Mutating a minibinder against a DUF4143 domain-containing protein

Target, the DUF4143 domain-containing protein from Sandaracinus amylolyticus: MRLWRGRVAVTAERVTTALRSRAFLAANEHELHEGIESALRYDGVEFEREVRLDARSRVDFLTDDGVAIEVKVDGAVGEVARQLERYARSPRVTSVVLVTTRARHLTLRSFATMADKPLAVVWLGGVA

Starting binder: MEFEEKYEAMLKLLKALIVAYPEDKEYLEELEEDMRSVLDEIRSVKFSPEERERFERAAREMFIEFLNTLISFIIRKERKRKQ

The predicted pose of the binder on its target:
């Protein structure tokens, strides 16, 4: 008899745990993207980079299970919120994770969801 | 509002930390800028009752996260100063 095993789904919680378990010391956004990629690979998370969701939307990372990960090192909270809402509307996206170096973006946690999909915010400034 | 008092106290703490740890000025000033931006948003937003509940919960969690971060920062800096 052969046993069939499904792959454990990658959720926003697994992504945030993977990112929080590593210290990032990044001088610029490029190094931050590389650190995030390394954390995801170390945890066995399959993903694509720079994914076009539609003509107007390109997300930094999209996991095979539809977790959209966007990286921010600045930006007004309202502009970030609108961007994440656009990503969440895509049928390819099941949840959204914002990874930010700016503590001001934590105010986005006051939103329960983006387009009825889960939102998680990871602040990297508190890990130094 | 209670949030405003807590955030103003944290801003005073950050100013003292900049004096105490001038080598970390850039990091501490960026954090101060972000916290001031949060305070400004609190002052400018009119909330429905439901929005107020969500915001108050988020603000408590954010404040605790800021406080823990600053405490951890102080502990690490003081540990490095010991022989």
């Amino acid at each position: 008899m052969r046993l069939w095993r499904g792959r454990v789904a990658v959720t926003a919680e697994r992504v945030t745990t993977a990112l929080r378990s590593r210290a990032f010391l990044a001088a610029n956004e490029h190094e931050l993207h590389e650190g995030i990629e390394s954390a995801l690979r170390y945890d066995g998370v399959e993903f694509e980079r720079e994914v076009r969701l539609d003509a107007r939307s390109r997300v930094d990372f999209l996991t095979d299970d539809g977790v959209a990960i966007e990286v921010k090192v600045d930006g007004a909270v309202g502009e970030v919120a609108r961007q994440l809402e656009r990503y969440a509307r895509s049928p390819r996206v099941t949840s959204v994770v914002l990874v930010t170096t700016r503590a001001r973006h934590l105010t986005l946690r006051s939103f329960a969801t983006m387009a009825d999909k889960p939102l998680a915010v990871v602040w990297l400034g508190g890990v130094a | 509002m209670e949030f405003e008092e807590k955030y103003e106290a944290m801003l005073k703490l950050l100013k003292a930390l900049i004096v105490a740890y001038p080598e970390d000025k850039e990091y501490l000033e960026e954090l101060e800028e972000d916290m001031r931006s949060v305070l400004d948003e609190i002052r400018s937003v009119k909330f429905s009752p439901e929005e107020r509940e969500r915001f108050e919960r988020a603000a408590r969690e954010m404040f605790i996260e800021f406080l823990n971060t600053l405490i951890s920062f102080i502990i690490r800096k003081e540990r490095k100063r010991k022989q």

All structures and binding changes described here are computed predictions, and none has been checked by measurement.

1. Is predicted binding tighter, looser or the same with R54Y+E65R in the binder? Result: Far looser, so the starting design remains the running best. On binder helix 3, Glu65 forms a salt bridge with target Arg109 and rests against target Trp123, while Arg54 only grazes target Ser110. The variant cannot be placed reliably. An arginine at 65 may be repelled by Arg109, but this step does not separate the two mutations.

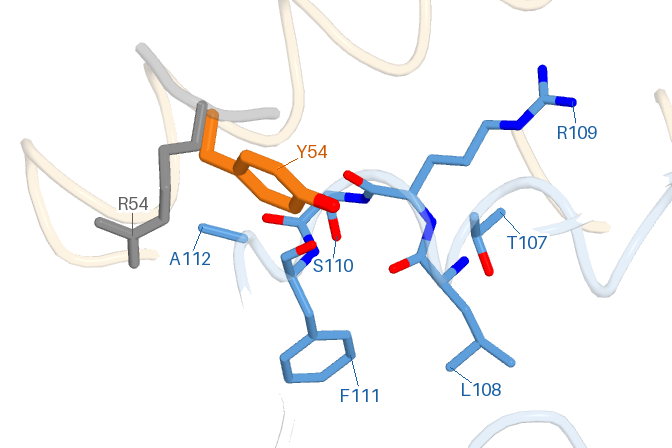
R54Y overlaid on the earlier pose, with the old side chain gray, the new one orange and target residues, including Arg109, Ser110 and Ala112, blue. Throughout, dashed lines are the polar contacts of just the one model drawn; only those that persist from model to model count as bonds in the text.

2. D34K+E41T: keep or toss, going by predicted binding? Result: Toss; it worsens sharply. Asp34, on binder helix 2, pairs with target Arg102 and Arg104 and hydrogen-bonds to the backbone of Ala103 between them. Binder Glu41 just brushes target Thr107. No dependable pose emerges for the variant, though a lysine between two arginines is a plausible source of repulsion.

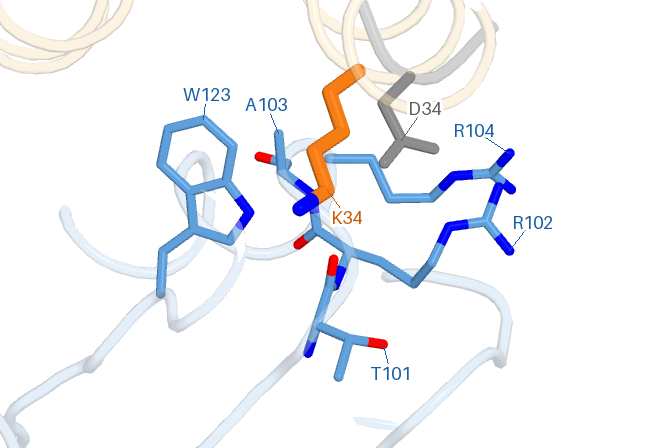
D34K overlaid on the earlier pose, beside target Arg102, Ala103 and Arg104.

3. What is the call on D34Q+E41S: keep, cut or indifferent? Result: Cut; modelled binding worsens. Glutamine lengthens binder residue 34 and removes the charge that complements target Arg102 and Arg104, while serine shortens binder residue 41. The variant's position on the target is uncertain, and either mutation could contribute.

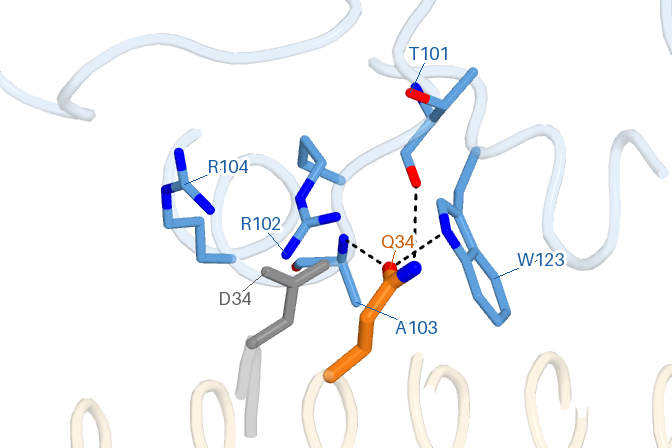
D34Q with target Arg102, Ala103 and Arg104.

4. What consequence does A58V have for binding? Result: Predicted binding becomes much stronger, and the variant becomes the running best. On binder helix 3, valine lies against target Arg109 and Ser110, just as alanine does. Its two extra methyl groups probably fill that space more snugly. Elsewhere, binder Glu41 settles against target Thr107 and hydrogen-bonds to it, which may account for part of the gain.

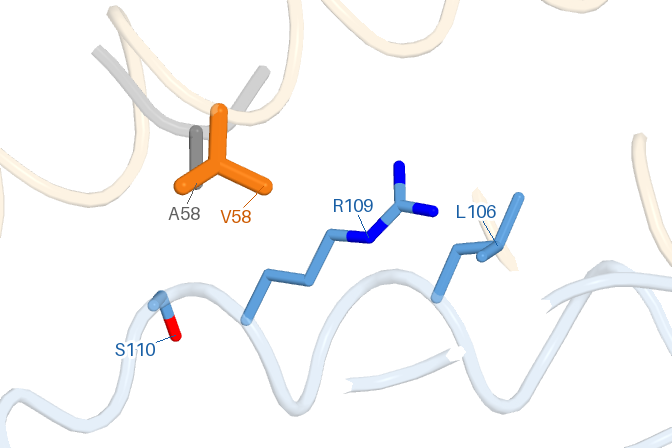
A58V with target Leu106, Arg109 and Ser110.

5. Does computed binding drop in the D34N variant? Result: Yes, steeply, and binder Asp34 stays. Asparagine has nearly the same shape and still hydrogen-bonds to the backbone of target Ala103, but it loses the salt bridges to target Arg102 and Arg104. Other helix 2 contacts shift too: binder Glu33 loses its bridge to Arg104, binder Val38 moves from target Thr107 to Ala103, and binder Glu41 gives up its Thr107 hydrogen bond while meeting target Val77. The cost may reflect this wider rearrangement as well as the missing charge.

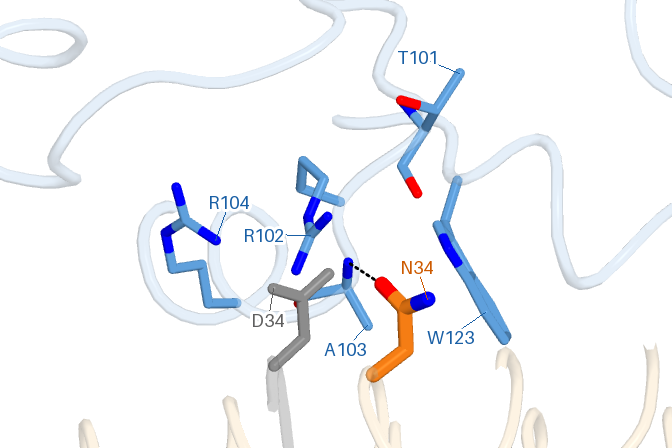
D34N beside target Arg102, Ala103 and Arg104.

6. Could you tell me whether S72K improves affinity? Result: No, predicted affinity is about steady, and the running best is unchanged. Neither serine nor lysine at this spot on binder helix 3 makes lasting contact with the target, so the added charge appears to have nothing to act on.

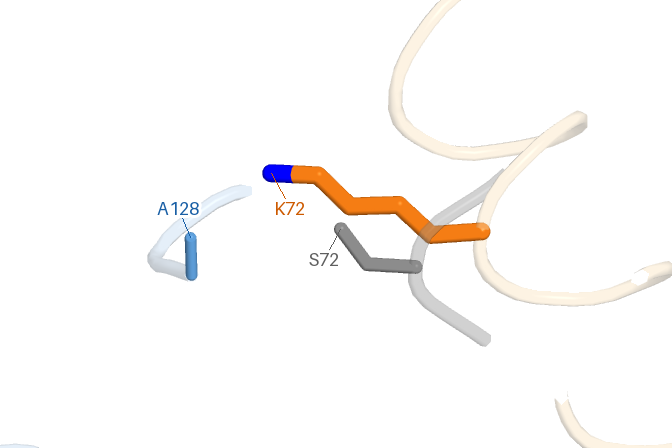
S72K with target Ala128.

7. What is the verdict on D34Y+R54I: tighter, looser or the same? Result: Far looser in the prediction, so neither is adopted. In the running best, binder Arg54 hydrogen-bonds to the backbone of target Ser110 and touches Ser110 and Ala112. An isoleucine side chain cannot make that bond, and tyrosine at binder position 34 may crowd target Arg102 and Arg104. Without a trustworthy pose, both explanations are tentative.

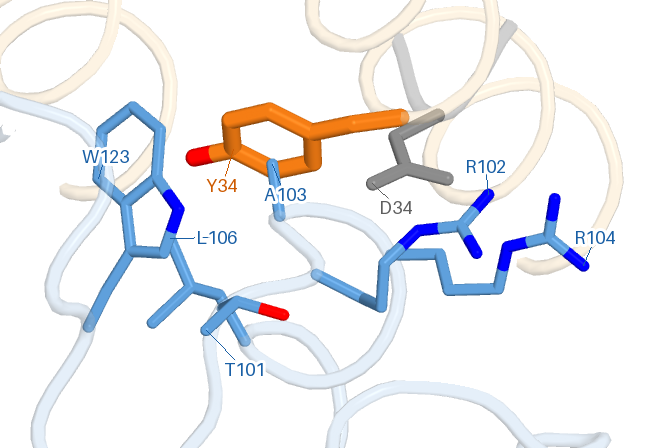
D34Y overlaid on the earlier pose, near target Arg102, Ala103, Arg104 and Leu106.

8. D34G: keep or toss, binding-wise? Result: Either; modelled binding is about the same, and the running best retains Asp34. Glycine hardly reaches target Ala103 and Arg104, and binder Val38 and Glu41 lose their packing against target Thr107. However, binder Glu30 picks up a hydrogen bond to the Ala103 backbone. Removing the side chain may let this neighbour stand in, which is not seen with asparagine. The salt bridges at 34 thus seem dispensable in at least one arrangement.

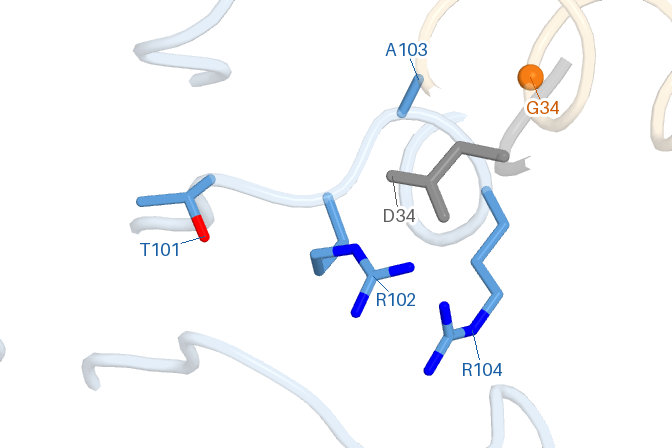
D34G with target Thr101, Arg102, Ala103 and Arg104.

9. Keep, cut or indifferent for R54Y alone? Result: Cut; predicted binding worsens. Tyrosine preserves the contacts with target Ser110 and Ala112, but its hydrogen bond goes to the backbone of Arg109 instead of Ser110. Meanwhile, binder Val58 parts from Ser110, binder Met62 from target Thr107, and binder Glu33 loses its salt bridge with target Arg102. Accommodating the rigid ring may unsettle the binder's fit.

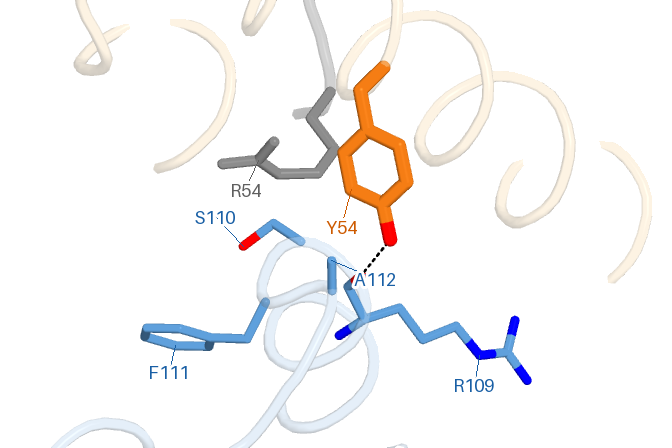
R54Y with target Arg109, Ser110, Phe111 and Ala112.

10. What does E65F do to binding? Result: Computed binding becomes weaker, so binder Glu65 stays. Phenylalanine still touches target Trp123 but cannot form the salt bridge with target Arg109. Binder Leu31 and Phe66 both lose contact with Trp123, and Phe66 also leaves target Leu106. The new ring seems to disturb the hydrophobic packing already there.

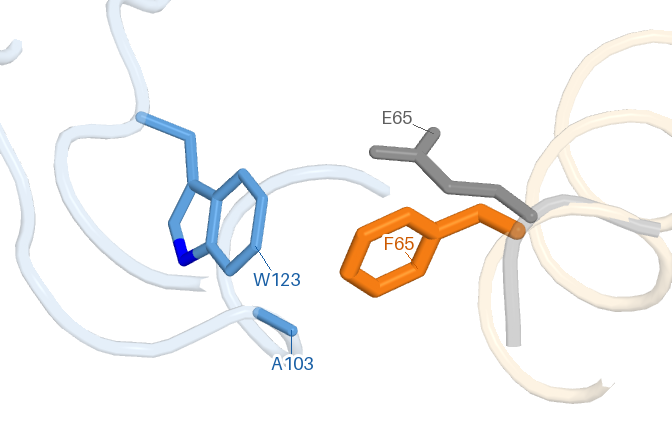
E65F near target Ala103 and Trp123, with the old binder overlaid on the new pose.

11. With D34W+F66V, does binding to the target drop? Result: Yes, it is predicted to drop a long way, and the pair is discarded. Tryptophan puts a bulky ring where binder Asp34 meets the target arginines. Valine shrinks binder Phe66, which sits against target Ala103, Leu106 and Trp123. Crowding at one site and a gap at the other are both plausible, but there is no reliable pose to confirm either.

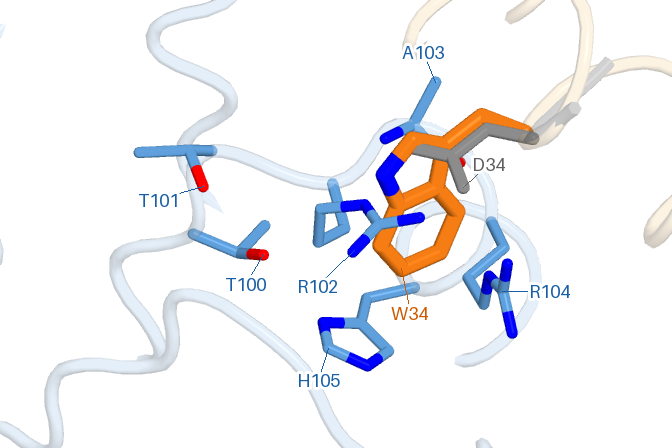
D34W overlaid on the earlier pose, beside target Arg102, Ala103, Arg104 and His105.

12. Would you say whether E33M+R76Q improves affinity? Result: No, expected affinity drops, and the running best stands. Binder Glu33 forms salt bridges with target Arg102 and Arg104, whereas methionine only skims Arg102. Binder Arg76 hydrogen-bonds to the backbone of target Gly126, whereas glutamine scarcely reaches target Val127. Both mutations remove polar interactions, so the loss cannot be assigned to just one.

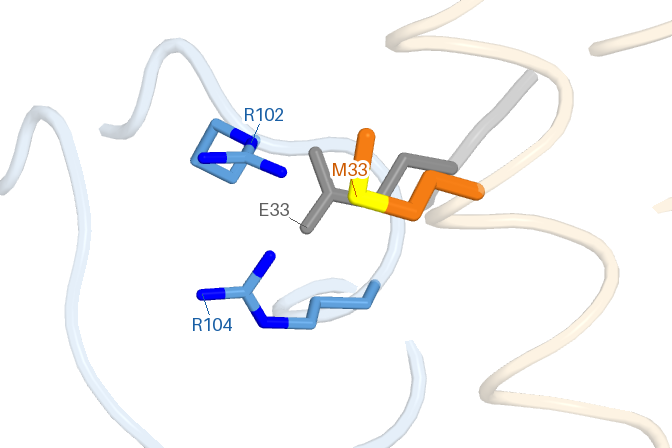
E33M with target Arg102 and Arg104.

13. Tighter, looser or the same with M62I+T69N? Result: Predicted binding is tighter, and both helix 3 mutations join A58V in the running best. Binder Ile62 takes over methionine's contacts with target Leu106 and Thr107, and binder Asn69 takes over threonine's with target Trp123. Binder Tyr27 gains contact with target Gly126, while binder Phe66 loses Leu106. The less flexible isoleucine may suit this patch, but the contacts do not clearly explain the gain, and neither mutation is tested alone.

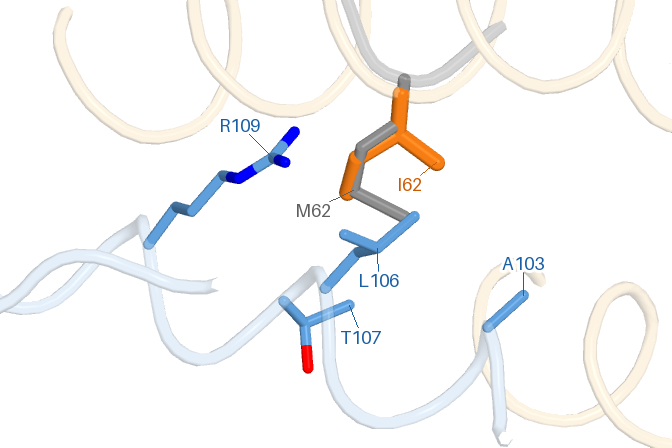
M62I with target Ala103, Leu106, Thr107 and Arg109.

14. F66I: keep or toss? Result: Keep; modelled binding improves, and Ile66 enters the running best. Like phenylalanine, it reaches from binder helix 3 to target Ala103 and Trp123. Binder Tyr27 now leans on target Gly125, although binder Arg54 loses hydrogen bonds to the backbone of target Arg109 and Phe111. A more compact hydrophobic side chain may fit better beside the tryptophan ring.

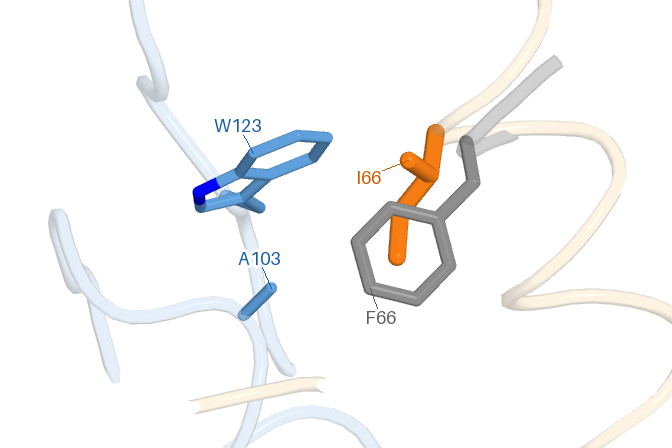
F66I with target Ala103 and Trp123.

15. Is D34W+R54N a keep, a cut or a matter of indifference? Result: Cut; computed binding worsens greatly. Binder Arg54 by now simply rests on target Ser110, while binder Asp34 still engages target Arg102, Ala103 and Arg104. The variant finds no convincing placement. Every variant with an aromatic residue at 34 fares badly, which suggests crowding, though each also carries a second mutation.

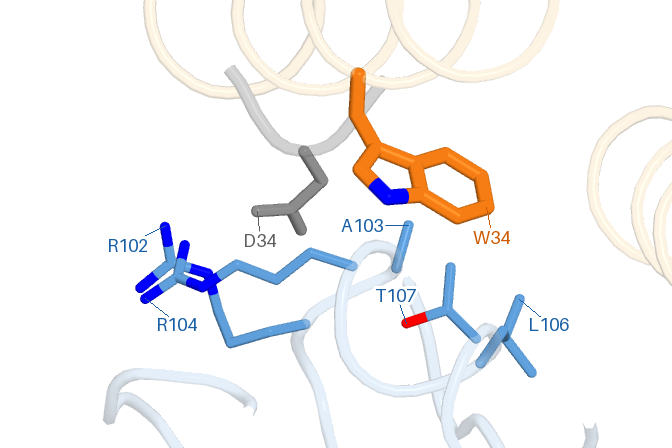
D34W with target Arg102, Ala103, Arg104 and Thr107.

16. What effect does E30M+E65L have on binding? Result: Essentially none is predicted, and the pair is not carried forward. Binder Met30 touches target Arg102 as glutamate does. Binder Leu65 stays against target Trp123 but gives up the salt bridge to target Arg109, and binder Tyr27 slips off target Gly125. New contacts from binder Met35 to target Ala103 and binder Phe55 to target Ser110 may offset those losses.

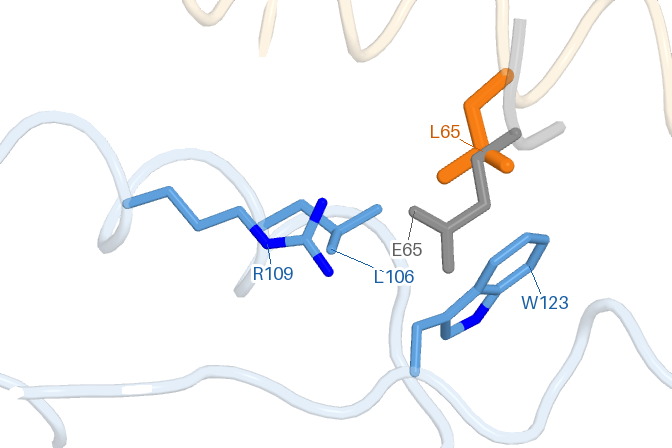
E65L with target Leu106, Arg109 and Trp123.

17. Does binding drop in the F47L variant? Result: No, it holds roughly steady in the prediction, and the running best keeps Phe47. This position lies in a binder loop, where neither side chain has a persistent target contact. Binder Phe55 gains a contact with target Ser110, to no evident benefit.

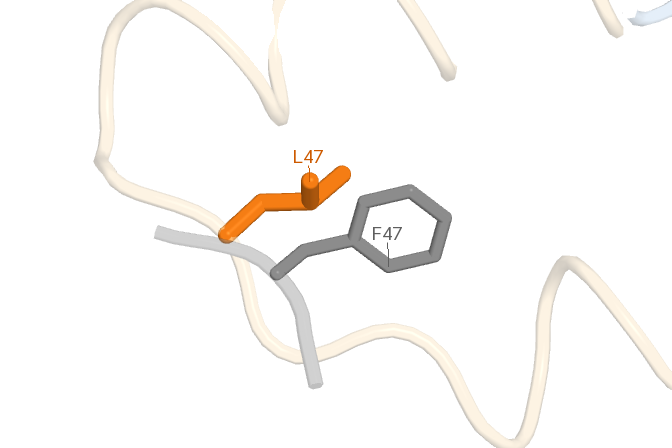
F47L, with no target residue near enough to be drawn.

18. May I ask whether N69W+R76M improves affinity? Result: No, expected affinity is about level, so the running best is retained. Binder Asn69 at this stage touches target Trp123 and hydrogen-bonds to the backbone of target Gly125. Tryptophan trades that bond for broader contact across target Trp123, Gly125 and Gly126. Binder Met76 loses arginine's bond to the Gly126 backbone and only grazes target Ala128. Binder Glu30 gains a salt bridge with target Arg102, while binder Tyr27 leaves Gly125. The gains and losses appear to cancel.

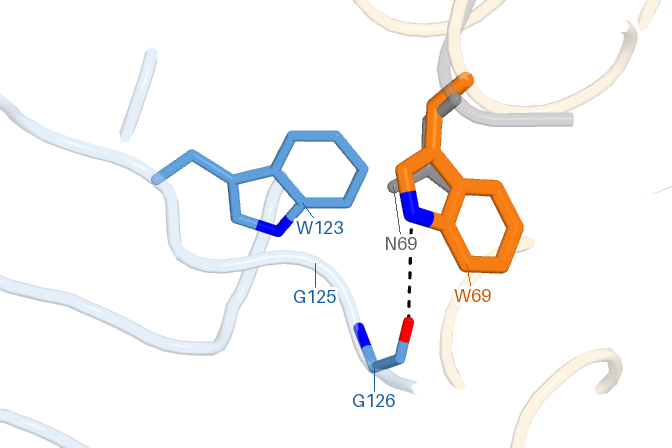
N69W with target Trp123, Gly125 and Gly126.

The best design overall carries A58V+M62I+F66I+T69N. It is predicted to bind far better than the start, and its interface is modelled with confidence.

Final binder: MEFEEKYEAMLKLLKALIVAYPEDKEYLEELEEDMRSVLDEIRSVKFSPEERERFERVAREIFIEILNNLISFIIRKERKRKQ

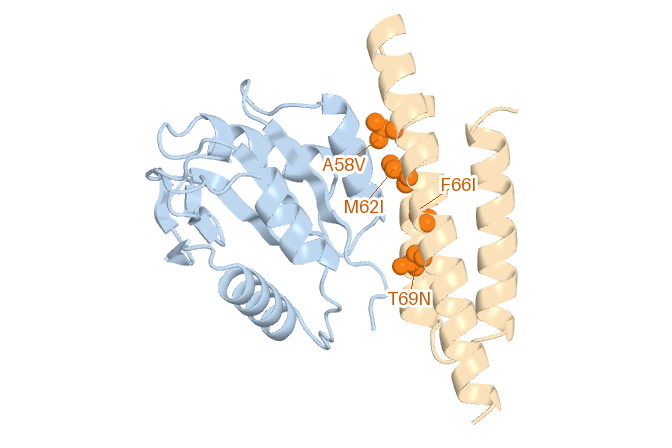
The whole final complex, with the target pale blue, the binder pale orange and the side chains that differ from the start as orange spheres.

What does this target want from a binder? On binder helix 2, the predictions favor acidic Glu33 and Asp34 facing target Arg102 and Arg104, with Val38 and Glu41 against target Thr107. On binder helix 3, they favor compact, branched hydrophobic side chains: Val58 against target Arg109 and Ser110, Ile66 against target Ala103 and Trp123, and Ile62, tested only alongside Asn69, against target Leu106 and Thr107. Binder Glu65 pairs with Arg109, while binder Tyr27, Leu31, Asn69 and Arg76 hold the target stretch from Trp123 to Gly126.

The predictions disfavor asparagine at binder position 34, as well as every paired mutation that puts a larger residue there; glycine is the only tolerated replacement among those tried. They also argue against tyrosine at 54, phenylalanine at 65, and giving up Glu33 and Arg76 together.